The binder covered a surface of a bacterial glutathione peroxidase made up of a short helical stretch, neighbouring loops and parts of two strands, where nonpolar side chains lay among charged ones. It was a 91-residue minibinder that met this surface with its second and third helices.

Target sequence: MSEEQKNDLPPDHLSVNPRSEHFNAEVLQRGVGIKFKDRVRTDIEEYSISEGWVRVQAGKTVDRKGQPLTIKLTGPVEAWYEDLGDNPPVAKKEG

Starting binder sequence: NPEEDEREFRRAVRKYYEIRRAMEDLKKELEKRGKSKENLRKLKLLEDAMKVFEFLFRRYLREVKAGRLGDASSYMRRIVNMHRQIVEELQ

Co-folded model of the target and the binder:
């Protein structure tokens, strides 16, 4: 019997935009590693694992409201907490 | 170009501390307004954001030290953008 779950997996949906309902400072300050289409990236602003997409920075450009311009890319997403050392549990779409 | 890289680094560090001072000043202003539900929400958001800023800046420094300047730029852009987003949200 082992239903004692530690929250060792990042959430399914996460955003670094403080205006987003998916902004989560407690999660973000642990460091979240993100792999998109088998490449680890540092420019991801938002992701959804179950829906299979990320939003990435589009350089220095901002939109007309001063929000960062991002591009939505579709593909497999994996995420893990960076404070768990080597071989952390990886959140990914089950398949 | 090492000389240009050093200038960019100094500009980035200066920018981070300017942002941090601005956020600290805003926190002091919010603290003067009292304990309404909305003001406490804004203080919580600001405090959370400042922790994320500090984390992002540490990652920026790590990437600069490793010579991964593209990754470093990504962290600095997030800091700058998040500052703007916070200011806009707290209006």
């Amino acid at each position: 019997m082992s239903e004692e779950q530690k929250n060792d997996l990042p959430p399914d949906h996460l955003s670094v935009n403080p205006r987003s309902e998916h902004f989560n400072a407690e999660v973000l300050q642990r460091g979240v590693g993100i792999k998109f289409k088998d490449r680890v990236r540092t420019d991801i602003e938002e992701y959804s694992i179950s829906e299979g997409w990320v939003r990435v920075q589009a350089g220095k450009t901002v939109d007309r409201k001063g929000q960062p311009l991002t591009i939505k890319l579709t593909g497999p997403v994996e995420a893990w907490y960076e404070d768990l050392g080597d071989n952390p549990p990886v959140a990914k779409k089950e398949g | 170009n090492p000389e240009e890289d050093e200038r960019e680094f100094r500009r980035a560090v200066r920018k981070y501390y300017e942002i941090r001072r601005a956020m600290e000043d805003l926190k002091k202003e919010l603290e003067k307004r009292g304990k309404s539900k909305e003001n406490l929400r804004k203080l919580k958001l600001l405090e959370d954001a400042m922790k994320v800023f500090e984390f992002l800046f540490r990652r920026y420094l790590r990437e600069v030290k490793a010579g991964r300047l593209g990754d470093a730029s990504s962290y600095m852009r997030r800091i700058v953008n998040m500052h703007r987003q916070i200011v806009e949200e707290l209006q």

Nothing was measured in a laboratory: every structure and outcome came from computational prediction. Each candidate was made by mutating the template, the best binder up to that point, and was compared with it. The starting design served as the first template.

The first candidate, Q85D+E88K, changed two residues in helix 3. Gln85 had rested against the target's Asn17, Pro18 and Pro68, while Glu88 had a salt bridge to target Arg19 and a hydrogen bond to target Gln67. The predicted outcome was a large loss of binding. No reliable bound structure emerged. A lysine facing Arg19 may have been repelled, but its effect could not be separated from that of shortening residue 85.

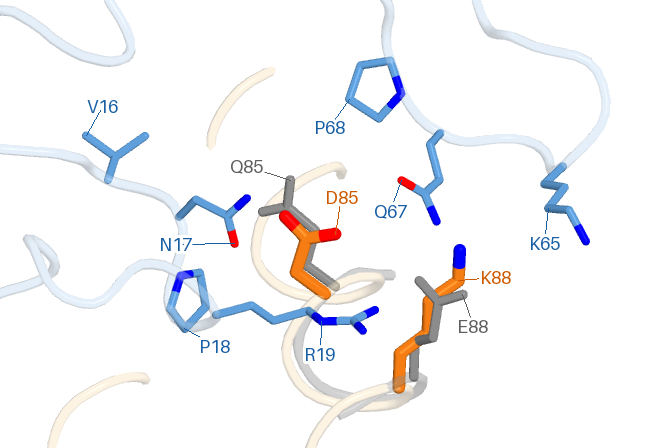
Q85D+E88K, with old side chains in gray, new ones in orange and target residues, including Asn17, Pro18, Arg19 and Gln67, in blue. In every panel, a dashed line is a polar contact in that particular model; the text counts only contacts that most of the models share.

M82I replaced a helix 3 methionine that lay against the target's Pro18 and Phe23. The variant was predicted to bind far less avidly than the template. It could not be placed on the target with confidence. Isoleucine is also hydrophobic, so the likely problem was shape: it is shorter, branched and less able to follow the contours of two rings.

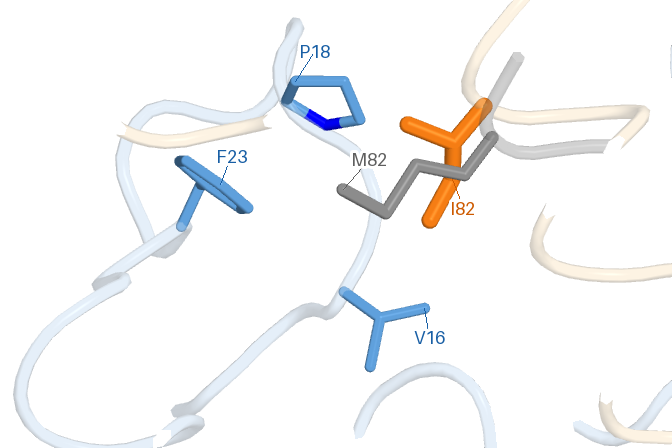
M82I beside target Val16, Pro18 and Phe23.

D71T+I86W altered both ends of the contact face of helix 3, where Asp71 had hydrogen-bonded to target Thr42 and Ile86 had touched target Pro18. As modelled, the variant seemed to bind much less strongly than the template. Its position on the target was uncertain. Tryptophan may have crowded Pro18, although neither mutation was tried alone.

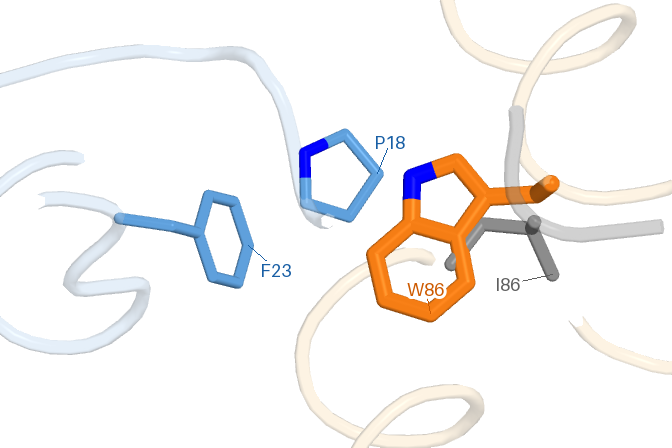
I86W beside target Pro18 and Phe23.

N81W put a large aromatic side chain midway along helix 3, where asparagine had contacted target Pro68. The computed outcome was a gain in binding, and this candidate became the template. Trp81 kept Pro68 and also reached the target's Val16 and Asn17. The added burial probably outweighed the hydrogen bonds lost from binder Asp71 and Ser74 to target Thr42 and Gln57.

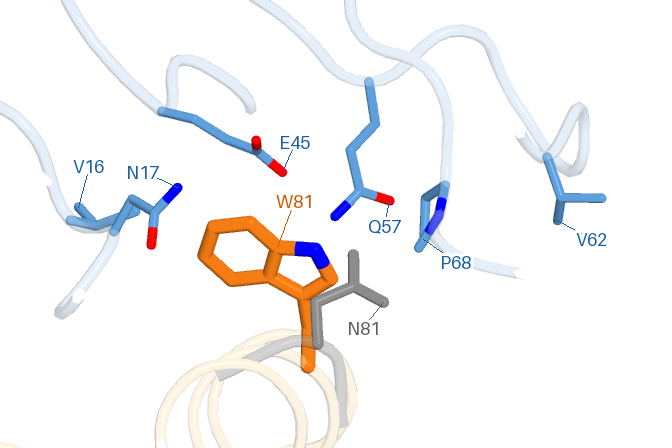
N81W among target Val16, Asn17, Glu45 and Pro68.

E89D shortened the glutamate near the end of helix 3 that lay along target Arg19 and formed a salt bridge with it. The variant was expected to bind far less avidly than the template. No dependable complex was obtained. Because the charge was unchanged, the result suggested that this side chain needed enough length to reach Arg19.

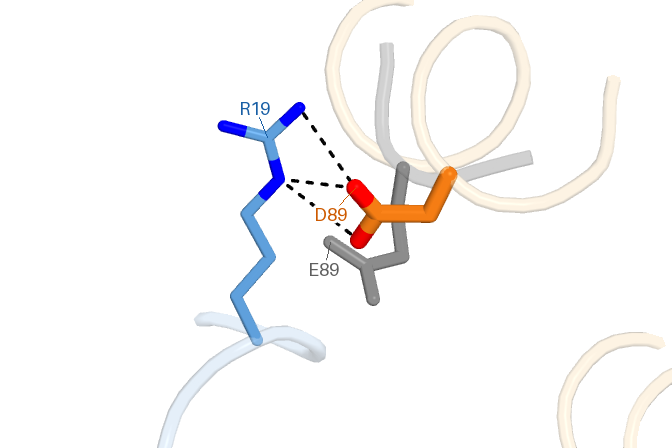
E89D beside target Arg19.

R59Y exchanged the helix 2 arginine that formed a salt bridge with target Glu82. In the prediction, the variant appeared to bind much less strongly than the template. Its docking was too uncertain to interpret, but a neutral tyrosine cannot replace a charge pair, and that was the plausible cost.

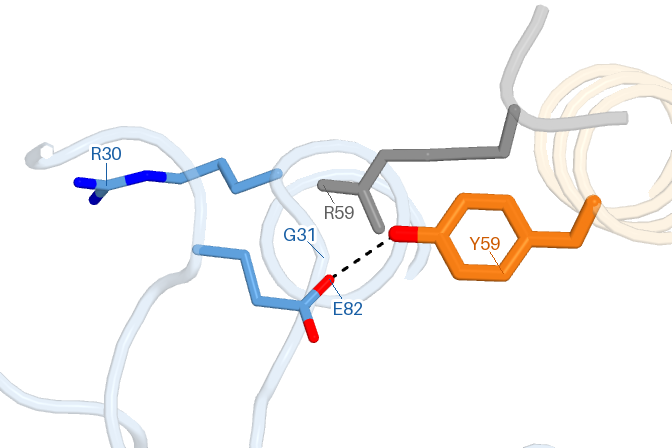
R59Y near target Arg30, Gly31 and Glu82.

Q85V replaced a glutamine that, in this template, touched the target's Pro18 and Arg19 and hydrogen-bonded to its Gln67. The predicted result was a loss of binding. Val85 still met Pro18 and Arg19 but made no hydrogen bond, and binder Arg84 also lost touch with Gln67. A short, branched side chain probably fitted these partly polar loops less well.

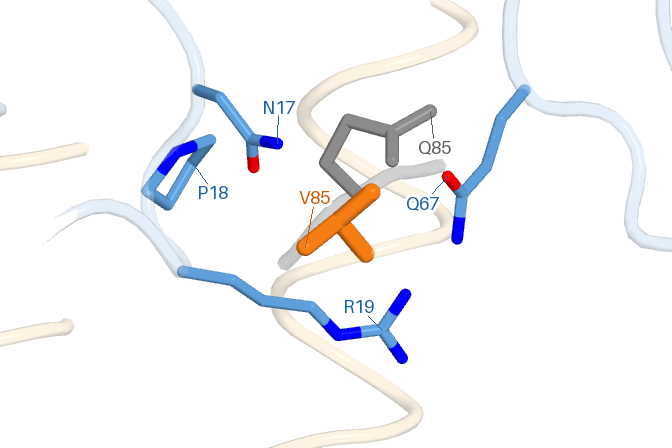
Q85V among target Asn17, Pro18, Arg19 and Gln67.

A49G+Q85M changed the same glutamine together with a helix 2 alanine that only grazed target Phe23. The variant was predicted to bind far less avidly than the template. There was no trustworthy structure from which to read contacts. Glycine may have loosened the helix, and methionine lacks the amide that had bonded to target Gln67, so either could have contributed.

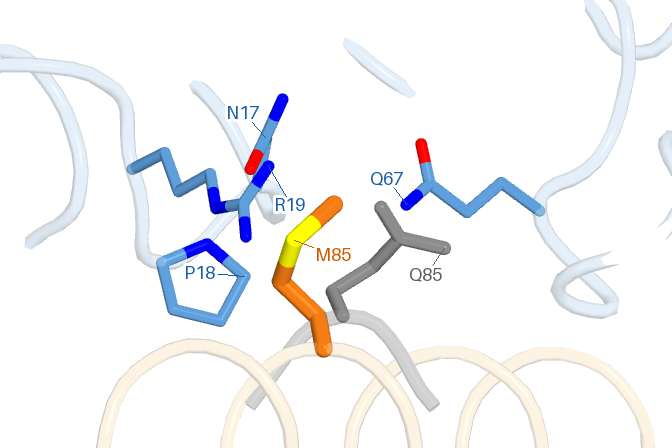
Q85M among target Asn17, Pro18, Arg19 and Gln67.

F55Y+E89V involved both helices. Phe55, in helix 2, had lain across the target's Gln29, Arg30 and Gly31, and Glu89 had paired with target Arg19. The modelled variant seemed to bind much less strongly than the template. Tyr55 gained a hydrogen bond to target Glu82 but left Arg30, while Val89 touched Arg19 without a salt bridge. This candidate alone could not apportion the loss.

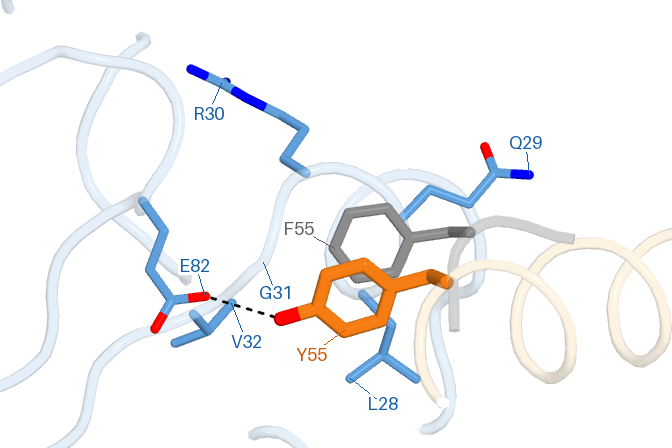
F55Y from F55Y+E89V, near target Gln29, Arg30, Gly31 and Glu82.

F55Y was then made by itself, adding only a hydroxyl to the ring that covered target residues Gln29 to Gly31. The computed outcome was a large loss of binding. Tyrosine again traded contact with target Arg30 for a hydrogen bond to target Glu82. Accommodating the hydroxyl may have shifted the ring from its seat, and this mutation was enough to account for a loss like the preceding one.

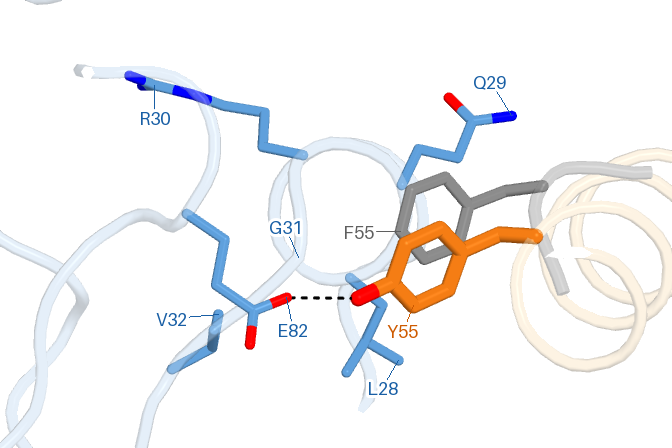
F55Y near target Leu28, Gln29, Arg30, Gly31 and Glu82.

F55Y+E88D combined that ring substitution with the shortening of Glu88, which in this template only brushed the target's Arg19 and Gln67. The variant was expected to bind far less avidly than the template. Tyr55 made the same exchange of contacts, and Asp88 stayed at the fringe of Arg19. The tyrosine was probably the main cause, given its effect alone.

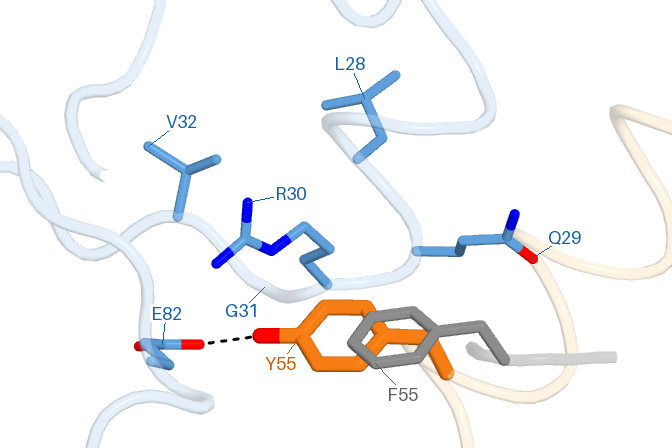
F55Y from F55Y+E88D, near target Gln29, Arg30, Gly31 and Glu82.

R78K kept the positive charge of a helix 3 residue that, in the template, leaned on target Val16. By prediction, the variant bound more strongly, and it became the template, now carrying N81W+R78K. Lys78 hydrogen-bonded to the backbone of target Thr42 and Ile44 and lay against Asp43 and Glu45, while binder Asp71 and Ser74 picked up contacts with Thr42. The compact ammonium group probably suited this cluster of carbonyls and acids better than the broad guanidinium of arginine.

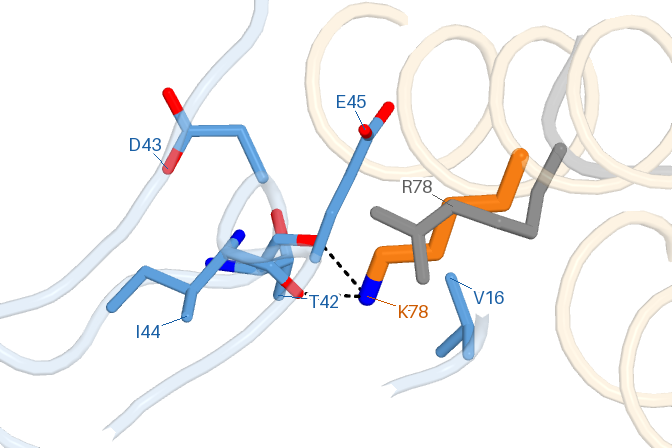
R78K among target Val16, Thr42, Asp43, Ile44 and Glu45.

W81R+Q85W moved the tryptophan one turn along helix 3. Trp81 had been touching the target's Val16, Asn17 and Glu45, and Gln85 its Pro18 and Arg19. The predicted outcome was no real change in binding, and the template was kept. Arg81 formed a salt bridge with Glu45 and a hydrogen bond to the backbone of target Pro68, while Trp85 spanned Val16 through Arg19. The new ring may have taken over the role of the old one.

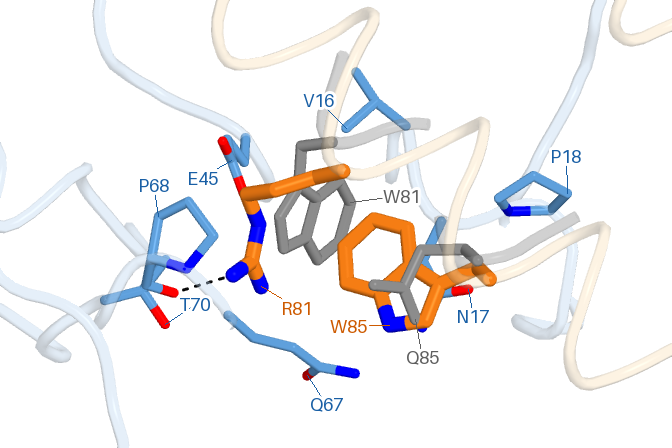
W81R+Q85W among target Val16, Asn17, Pro18, Glu45 and Pro68.

E89W replaced the glutamate paired with target Arg19 by a large, neutral ring. The variant was expected to bind about as well as the template and was not carried forward. Trp89 lost the salt bridge but still lay against Arg19. Aromatic rings interact favourably with arginine, and alongside E89D this suggested that reach mattered more here than charge.

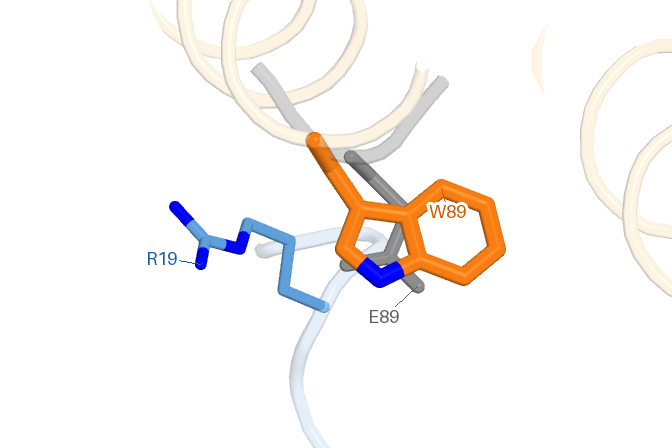
E89W beside target Arg19.

Q85D, this time alone, put a short acid in place of the glutamine resting on the target's Pro18 and Arg19. As modelled, the variant seemed to bind less strongly than the template. Asp85 kept both contacts, but binder Trp81 came away from target Val16 and Asn17, and binder Met82 from Val16. A short side chain again appeared to fit poorly, here perhaps by unsettling its neighbours.

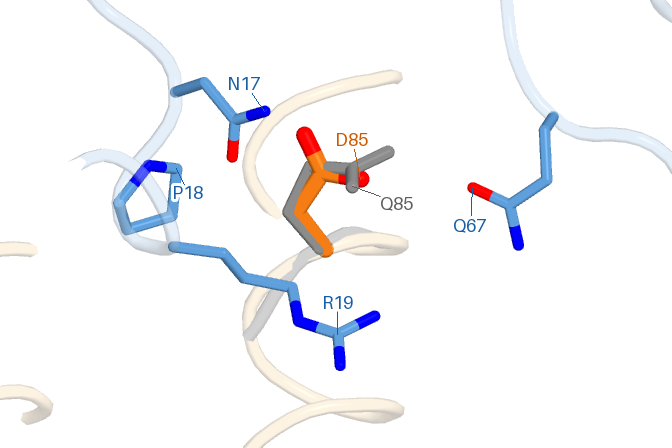
Q85D among target Asn17, Pro18, Arg19 and Gln67.

L56F+W81N enlarged a helix 2 leucine that had no consistent contact with the target, and restored asparagine where Trp81 had touched the target's Val16, Asn17 and Glu45. The computed outcome was a gain in binding, and both mutations entered the template. Phe56 reached Val16, Asn81 hydrogen-bonded to Glu45 and touched target Leu69, and binder Phe55 added target Leu28. Covering Val16 from helix 2 may have freed position 81 for a polar role, although neither mutation was isolated in this background.

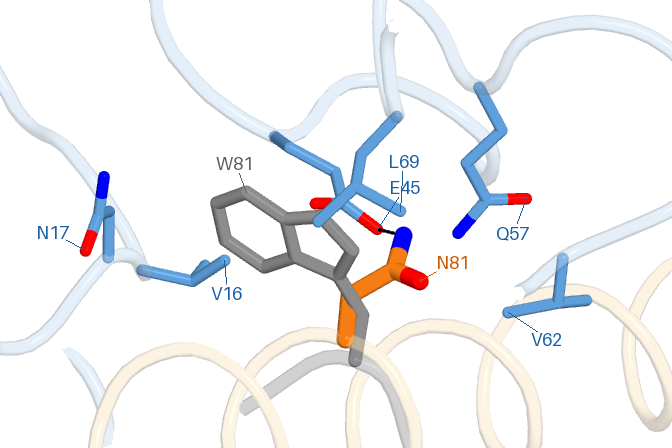
W81N among target Val16, Asn17, Glu45 and Leu69.

F56Y added a hydroxyl to the ring now resting on target Val16. The variant was predicted to bind about as well as the template, which stayed unchanged. Tyr56 kept the Val16 contact, so either ring apparently served. Binder Phe55 lost contact with target Arg30 at no evident cost, which suggested that losing this contact did not fully explain the F55Y result.

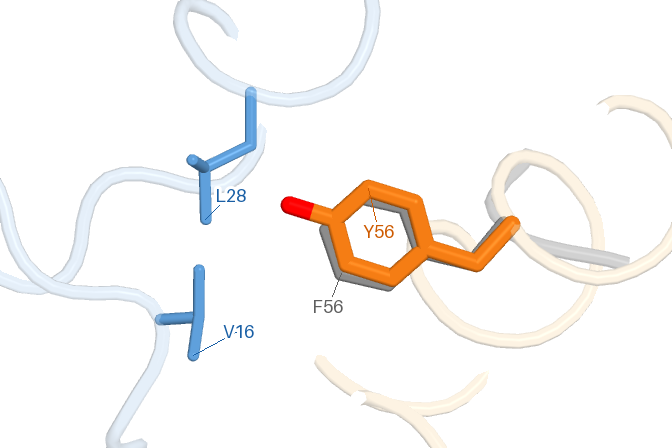
F56Y beside target Val16 and Leu28.

R84L removed the charge from a helix 3 residue that lay against target Leu69. The modelled variant seemed to bind about as strongly as the template and was not adopted. Leu84 touched target Pro68 instead, so one modest contact with this loop probably stood in for another.

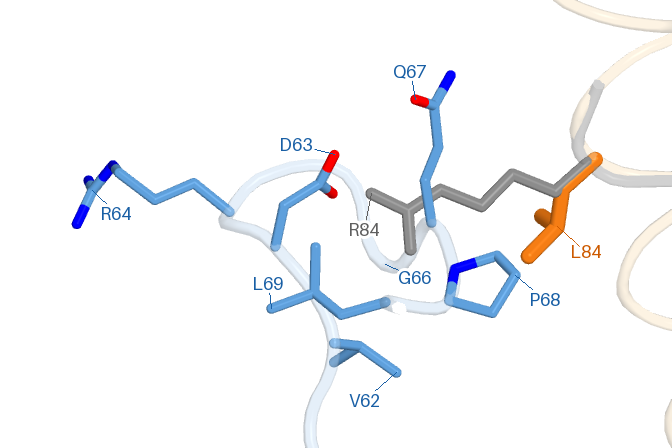
R84L near target Asp63, Gln67, Pro68 and Leu69.

The best design overall was the one produced by L56F+W81N, and it was predicted to bind far better than the start. Because position 81 had returned to asparagine, it differed from the start only by L56F+R78K.

Final binder sequence: NPEEDEREFRRAVRKYYEIRRAMEDLKKELEKRGKSKENLRKLKLLEDAMKVFEFFFRRYLREVKAGRLGDASSYMRKIVNMHRQIVEELQ

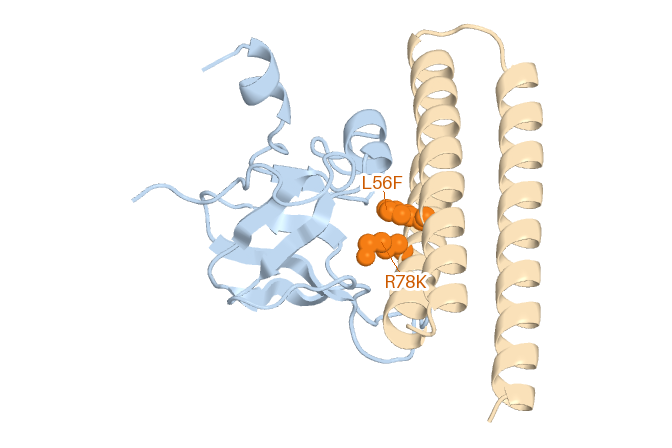
The final complex, with the target in pale blue, the binder in pale orange and the side chains that differ from the start as orange spheres.

Taken together, the predictions favored a nonpolar centre over the target's Val16, Pro18, Phe23 and Leu28. The binder supplied it with a flexible methionine at 82, phenylalanine at 55 and an aromatic ring at 56, supported by Leu45, Val52 and Ile86. Around that centre they favored arginine at 59 for target Glu82, lysine at 78 for the backbone of target Thr42 and Ile44, and a side chain at 89 long enough to lie along target Arg19, whether glutamate or tryptophan. Glutamine suited position 85, position 84 accepted arginine or leucine, and the preference at 81 appeared to depend on whether another aromatic residue covered target Val16.

The mutations to avoid, by the same predictions, were often conservative in appearance: tyrosine at 55, isoleucine at 82 and aspartate at 89. Tyrosine in place of the positive charge at 59 was also strongly disfavored, as, to a lesser degree, were the short side chains valine and aspartate at 85.